Side-chain edits in a minibinder against NDUFAF3

The starting design is a 91-residue minibinder that lays its β-sheet against NADH dehydrogenase [ubiquinone] 1 alpha subcomplex assembly factor 3 (NDUFAF3), a vertebrate protein that helps assemble mitochondrial complex I. All structures and outcomes here are a structural model's predictions, plausible but untested by experiment.

Target sequence: MLQPDSPNTMFIEGYTSRGFTISGDLVVGPCAILPRTILQWNVGSYRDISNESLSLFRLLEPQIEILVLGTGDRVERLHPAVLKQMRECGIAVEVQDTPNACATFNFLTSEKRLAAAGLIPPRGTYTGM

Starting binder sequence: GALAYARRRFEDVVLLHEVDQDGLTYSIYLAIDPDSKMEWIVIVVESKEGKMPYYSVPAKNANMRLVVHPLPDGKERLRMRLLTEEERANQ

The two are predicted to dock like this:
Amino acid sequence: MLQPDSPNTMFIEGYTSRGFTISGDLVVGPCAILPRTILQWNVGSYRDISNESLSLFRLLEPQIEILVLGTGDRVERLHPAVLKQMRECGIAVEVQDTPNACATFNFLTSEKRLAAAGLIPPRGTYTGM
Amino acid sequence: GALAYARRRFEDVVLLHEVDQDGLTYSIYLAIDPDSKMEWIVIVVESKEGKMPYYSVPAKNANMRLVVHPLPDGKERLRMRLLTEEERANQ
């Protein structure tokens, strides 16, 4: 049986401290990028990344292979239990600073991987991609 | 609760569905974004510990459906099914 091969068409074109430009759309604030849709995500700090704030990523059909998390200006350690819950659902998690998370997400989509992202804007200066 | 929390950020909030799953309560609303005046889908996820993160998206941009599957034990399971290209084209 063929799985739906819904190519992830989301590409992160740039970011600032206020948000992201993704596939031509301006997204203000933190966001959750799913294959084919972008959600506002009220996660303003890595401390808000939790079982609850990641739960929607576990509900997706088809299931994503990997979730890329951008924790802001620097990579931050997340609670091990949160990562364990994602892995038990079969979702690999990559935790990076947000500039690197954007690049990683774009790479995964260019490789046609089924990926999602949860991104917190960096507080540094604007850097286009 | 979740309704009051959604009303802090959105106008004309209407509950579409609520489901308990894996120790969390998902509340799905249709609401009006006060800035754009457009309809938004708002999903609030509440735990017993009181955390209430939410997700929101303009309804016209959602490109997904929230699907509730009945389970044999009478419970429900919420899934987020991404729209196929054919489904999007027919919107």
């Amino acid at each position: 049986m063929l799985q739906p091969d819904s190519p992830n068409t989301m590409f992160i074109e740039g970011y600032t401290s206020r948000g992201f430009t993704i596939s031509g759309d301006l997204v203000v604030g933190p966001c959750a990028i799913l294959p084919r849709t972008i959600l506002q995500w009220n996660v303003g700090s890595y401390r808000d990344i939790s079982n609850e704030s990641l739960s929607l990523f576990r509900l997706l059909e088809p299931q994503i292979e990997i979730l890329v998390l951008g924790t802001g200006d620097r990579v931050e350690r997340l609670h091990p239990a949160v990562l364990k819950q994602m892995r038990e659902c079969g979702i690999a998690v990559e935790v990076q600073d947000t500039p690197n998370a954007c690049a990683t997400f774009n790479f995964l989509t260019s490789e046609k991987r089924l990926a999602a992202a949860g991104l917190i804007p960096p507080r540094g200066t604007y850097t286009g991609m | 609760g979740a309704l009051a929390y959604a009303r802090r950020r959105f106008e004309d909030v209407v509950l579409l569905h609520e489901v308990d799953q894996d120790g969390l309560t998902y509340s799905i609303y249709l609401a009006i974004d006060p800035d754009s005046k457009m309809e938004w889908i708002v999903i609030v996820v509440e735990s017993k510990e009181g955390k209430m993160p939410y997700y929101s998206v303009p309804a016209k941009n959602a490109n997904m459906r929230l699907v509730v599957h009945p389970l044999p034990d009478g419970k429900e399971r919420l899934r987020m099914r991404l729209l196929t290209e054919e489904e999007r084209a027919n919107q």

Two binder strands make backbone hydrogen bonds with the target's backbone. On strand 4, Y54 and S56 pair with target N42 and Q40, while Y55 between them nestles among target A32, L39, W41 and L56. On strand 6, M80 and L82 pair with the stretch from target L59 to E61. Binder Y26, I43 and V45 lie against the target helix bearing E52, S55, L56 and L59. Each mutant carries one edit to the binder and is compared with the running best, initially this design.

Y54M replaces a tyrosine on strand 4 that rests against target N42 and bonds to it through the backbone. The modelled interface improves, and the mutant becomes the running best. Methionine keeps the same contacts, while binder Y55 loses its hydrogen bond to the backbone of target L56. These changes do not explain the gain, though a slimmer side chain may be easier to accommodate here.

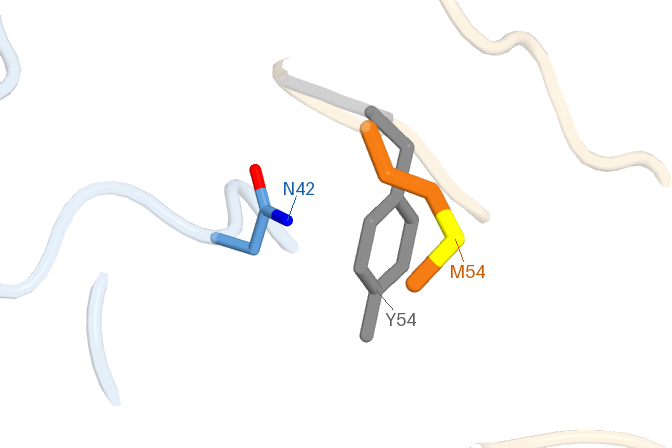
Y54M beside target N42, with the old side chain in gray, the new one in orange and the target in blue. Only one of the repeated predictions is pictured each time, with dashes for its possible hydrogen bonds; the text counts only contacts that most of the models share.

V45H puts a polar ring on strand 3, where valine touches target E52. Computed binding goes down, so valine stays. Histidine hydrogen-bonds to target S55 and contacts target L56, and some contacts appear elsewhere. However, binder I43 loses its hold on that leucine, binder S47 loses its hydrogen bond to target E52, and binder K51 no longer rests on that glutamate. The ring probably makes its own contacts at its neighbors' expense.

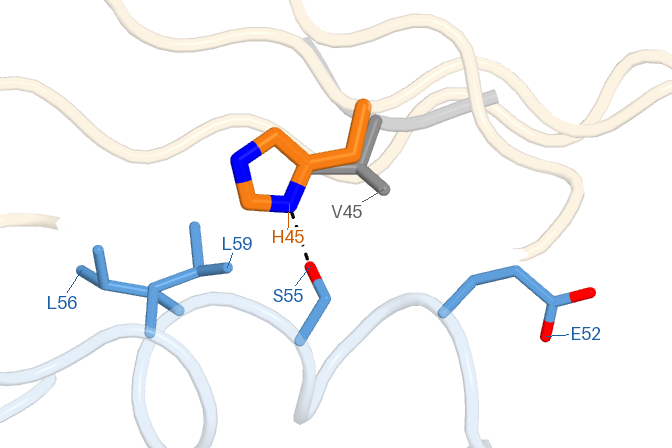
V45H with target E52, S55, L56 and L59.

R79K shortens a basic side chain on strand 6 that forms a salt bridge with target E61 and a hydrogen bond to the backbone of target L60. The edit is predicted to be harmless, but brings no gain and is not kept. Lysine still lies against the glutamate without making either polar interaction, which suggests that neither is essential.

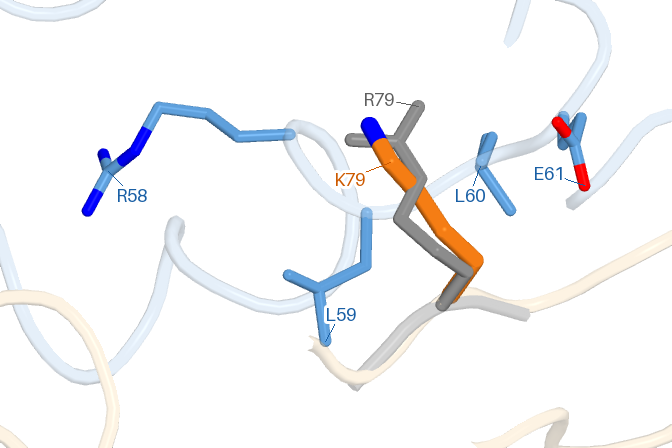
R79K with target R58, L59, L60 and E61.

On strand 1, Q21I swaps a glutamine that grazes target L59 for a hydrophobic isoleucine. Computed binding stays about level, and the running best stands. Isoleucine also only grazes the leucine, so it probably buries little extra surface. Around target E61, binder H69 and R81 gain contacts while R79 loses its salt bridge.

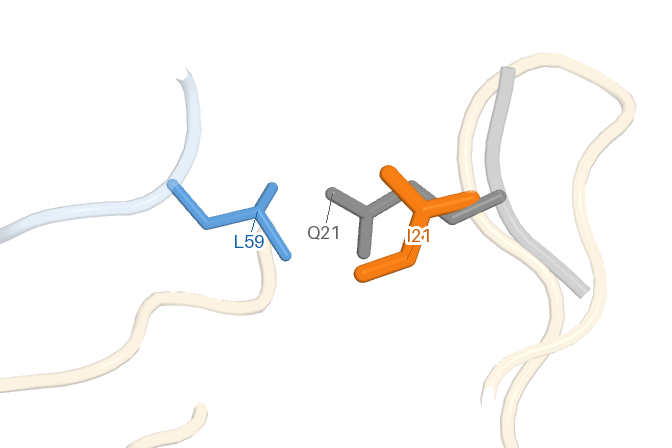
Q21I near target L59.

L83Q alters a loop residue whose backbone hydrogen-bonds to target R36. The calculation has no real preference, and leucine is retained. Glutamine makes only glancing contact with the arginine. Next door, binder L82 gains contact with target R36 but loses its backbone pairing with target E61, so gains and losses may roughly cancel.

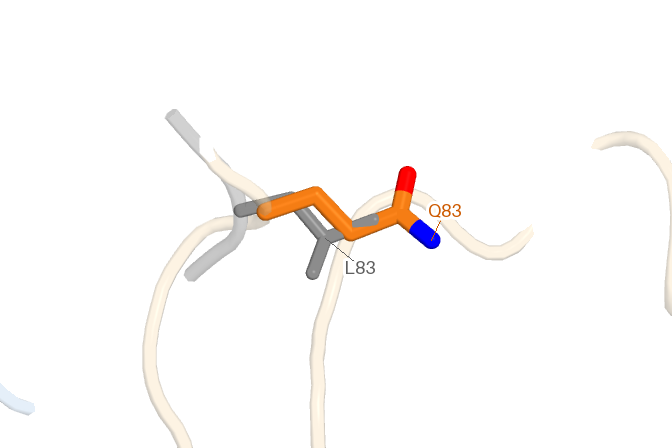
L83Q, with no target residue near enough to be drawn.

M54V places a β-branched residue where methionine lies against target N42 and pairs with its backbone. The modelled interface neither improves nor deteriorates, and methionine carries forward. Valine reproduces those contacts, and binder Y55 regains its hydrogen bond to target L56. Tyrosine, methionine and valine all support the same backbone pairing, so the advantage of the latter two may lie in avoiding the bulky ring.

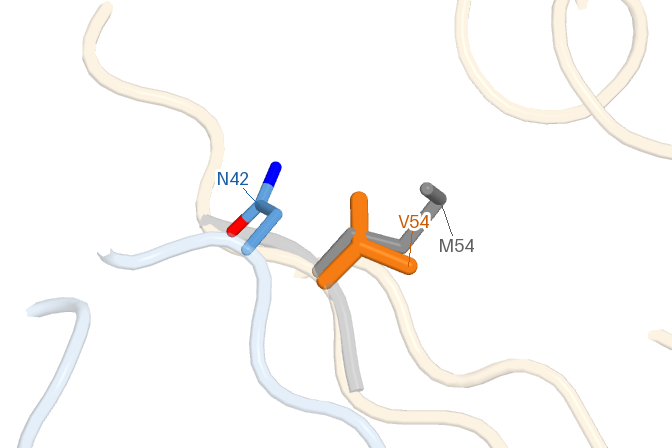
M54V beside target N42.

K51R exchanges one positive side chain for another in a loop, where lysine leans on target E52. The edit is predicted to be neutral and is set aside. Arginine leans on the same glutamate without forming a salt bridge, apparently doing much the same job. Elsewhere, the salt bridge between binder E85 and target R36 disappears.

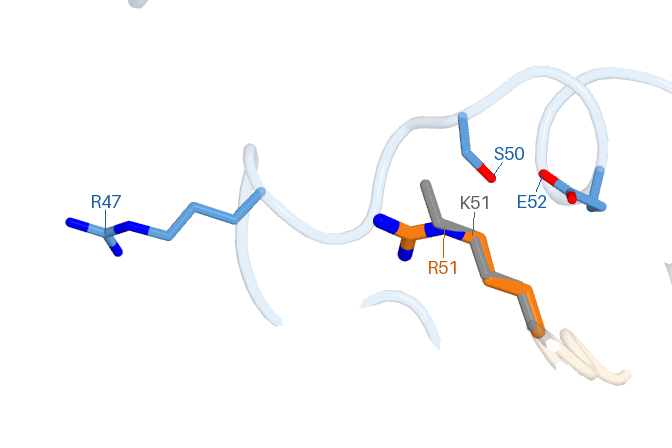
K51R with target R47, S50 and E52.

T84N changes a loop threonine that only brushes target R36. Computed binding hardly moves, and threonine stays. Asparagine is just as peripheral, which probably accounts for the result. The salt bridge from binder E85 to target R36 is again lost at no evident cost.

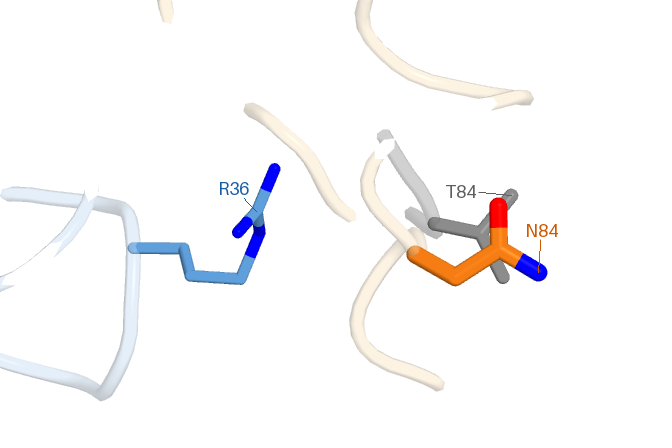
T84N near target R36.

E85V removes the glutamate on helix 2 that makes this salt bridge with target R36. The mutant is neither favored nor disfavored by the calculation, and is not carried forward. Valine has only faint contact with target D5 and R36. Salt bridges at the edge of an interface often contribute little because water competes for both charges, and that may be the case here.

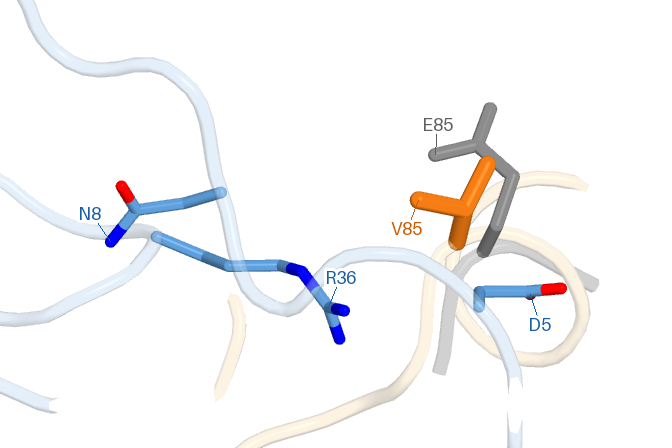
E85V with target D5, N8 and R36.

T84Q puts a longer amide in place of the threonine that skims target R36. The predicted effect is negligible, leaving the running best as it is. Despite its greater reach, glutamine also just skims the arginine, and no other contacts change. Length alone seems insufficient to engage the target from here.

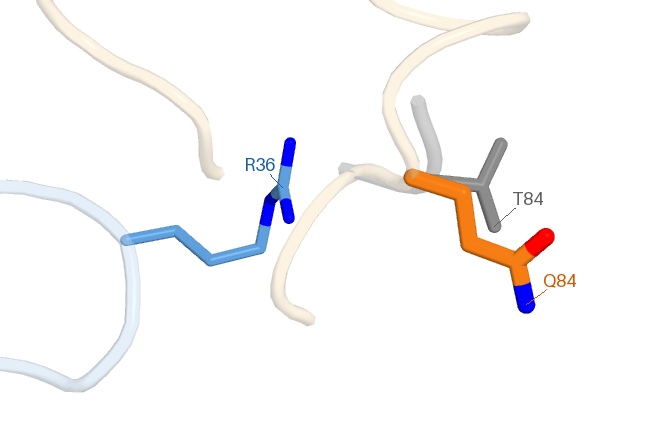
T84Q near target R36.

M52W brings a large aromatic side chain into the loop before strand 4, where methionine has marginal contact with target N42. Computed binding is essentially unchanged, and the edit is dropped. The residue now hydrogen-bonds to target N42 through its backbone, but the indole ring finds no target surface to lie on. The added bulk probably goes unused.

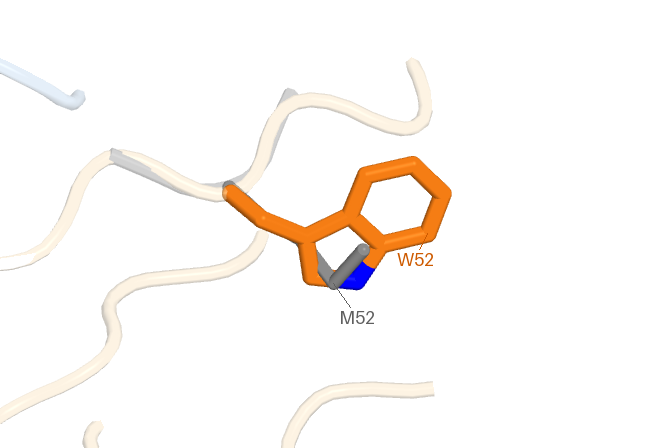
M52W, with no target residue close enough to be shown.

L82I moves the side-chain branch closer to the backbone on strand 6, where leucine touches target P35 and pairs with the backbone of target E61. This edit is predicted to be helpful and joins Y54M in the running best. Isoleucine preserves both interactions and also reaches target R36. Binder R79 gains a hydrogen bond to the backbone of target L59, while binder N61 loses one to target T37. β-branched residues suit strands, so isoleucine may steady this segment while fitting the target loop more closely.

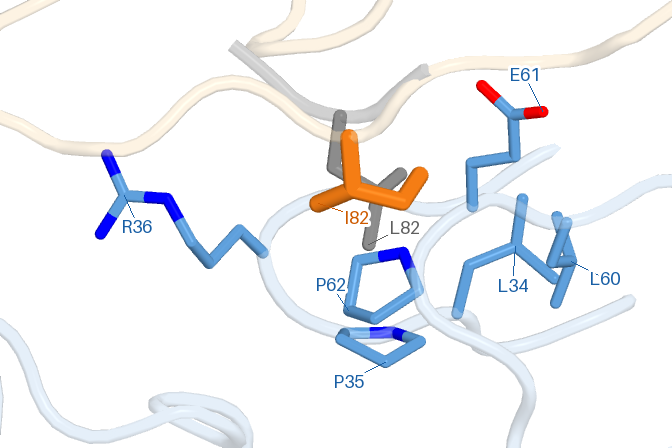
L82I with target L34, P35, R36, L60, E61 and P62.

T84S trims a methyl group from the threonine at the fringe of target R36. The modelled interface holds steady, and the edit is not adopted. Serine remains on that fringe. With asparagine, glutamine and serine all behaving like threonine, the position appears indifferent among these polar side chains.

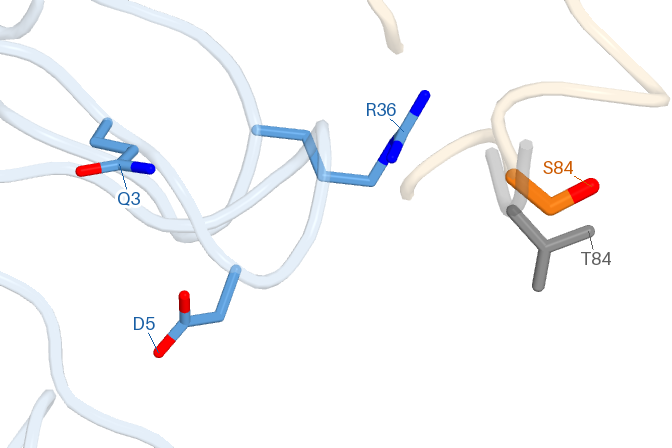
T84S with target Q3, D5 and R36.

L78Y introduces an aromatic ring on strand 6, where leucine sits against target L59. Computed binding goes up by a large margin, making this mutant the running best. Tyrosine itself has only slight contact with that leucine, so its direct contacts do not explain the result. Elsewhere, binder V57 meets target T37, binder H69 settles against target E61, and binder R81 forms a salt bridge with the same glutamate. The bridge from binder E85 to target R36 is lost. One possibility is that tyrosine changes how the sheet sits on the target.

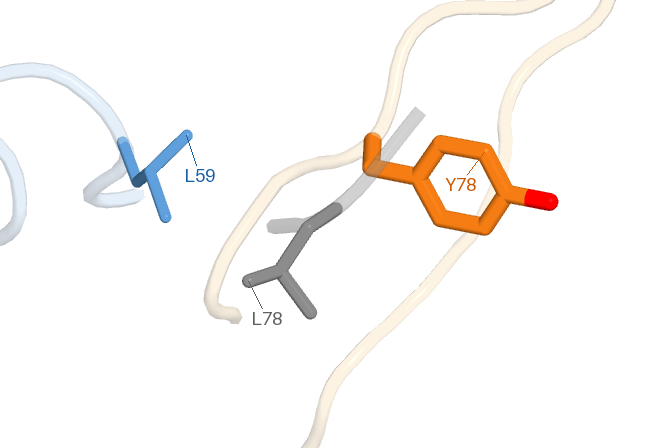
L78Y beside target L59.

S56N enlarges a serine on strand 4 that pairs, backbone to backbone, with target Q40. The calculation rates the two designs about equally, so serine remains. Asparagine keeps the pairing and adds a side-chain hydrogen bond to the same glutamine. That bond may simply replace ones that both amides would otherwise make with water.

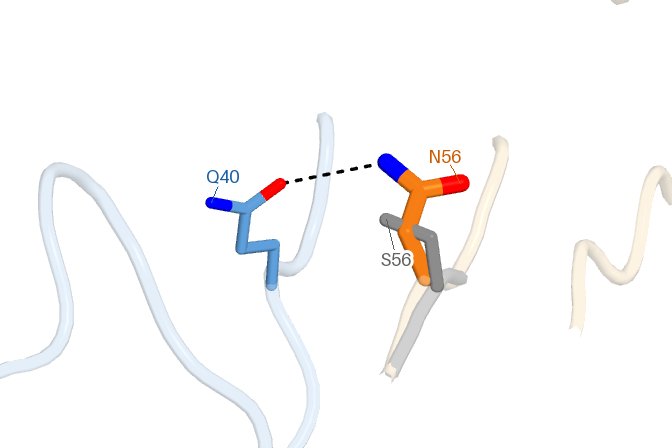
S56N beside target Q40.

V45Y puts a large aromatic residue on strand 3, where the valine of the running best lightly brushes target E52 and S55. The modelled interface deteriorates, and valine is kept. Tyrosine lies against target S55, L56 and L59, and binder M52 and M54 gain contacts with target N42. But binder Y26 loses contact with target S55, binder I43 loses target L56, and binder Y55 loses its hydrogen bond to that leucine's backbone. As with histidine, a ring here seems to displace neighbors that already fit the helix.

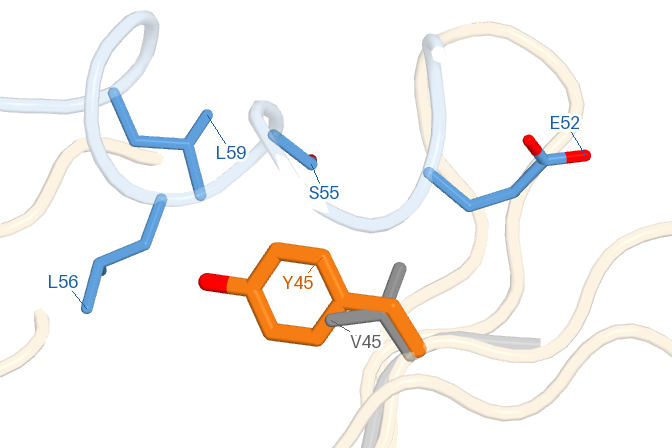
V45Y with target E52, S55, L56 and L59.

The best design overall combines Y54M, L78Y and L82I. It is strongly favored over the starting design by the calculation, and its interface is predicted with confidence.

Final binder sequence: GALAYARRRFEDVVLLHEVDQDGLTYSIYLAIDPDSKMEWIVIVVESKEGKMPMYSVPAKNANMRLVVHPLPDGKERYRMRILTEEERANQ

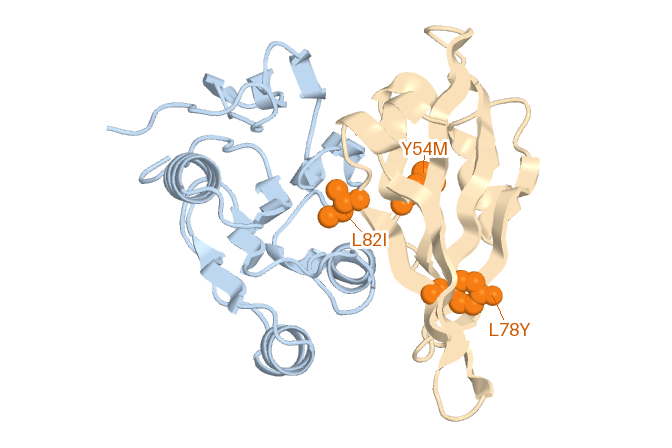
The final complex, with the target in pale blue, the binder in pale orange and the side chains changed by Y54M, L78Y and L82I as orange spheres.

Against this target, the predictions favor a binder that pairs its backbone at two places: positions 54 and 56 with target N42 and Q40, and positions 80 and 82 with target L59 and E61. Aromatic and aliphatic side chains at binder Y26, I43, Y55, V57 and M80 cover the hydrophobic surface around target L39, L56 and L59. None of these five is edited, so their importance is inferred from their contacts. Among the edited positions, the calculation prefers tyrosine to leucine at 78, isoleucine to leucine at 82, and methionine to tyrosine at 54, where valine does about as well as methionine.

The predictions favor keeping binder position 45 small, since both rings tried there cost I43 its contact with target L56 and lower computed binding. They show little to gain from the edits at binder positions 21, 51, 52 and 83 to 85, and little dependence on the salt bridges of binder R79 and E85 or on an extra hydrogen bond at position 56. What they favor is a closely seated sheet with its backbone pairing intact and no bulky side chain at 45 crowding the target helix.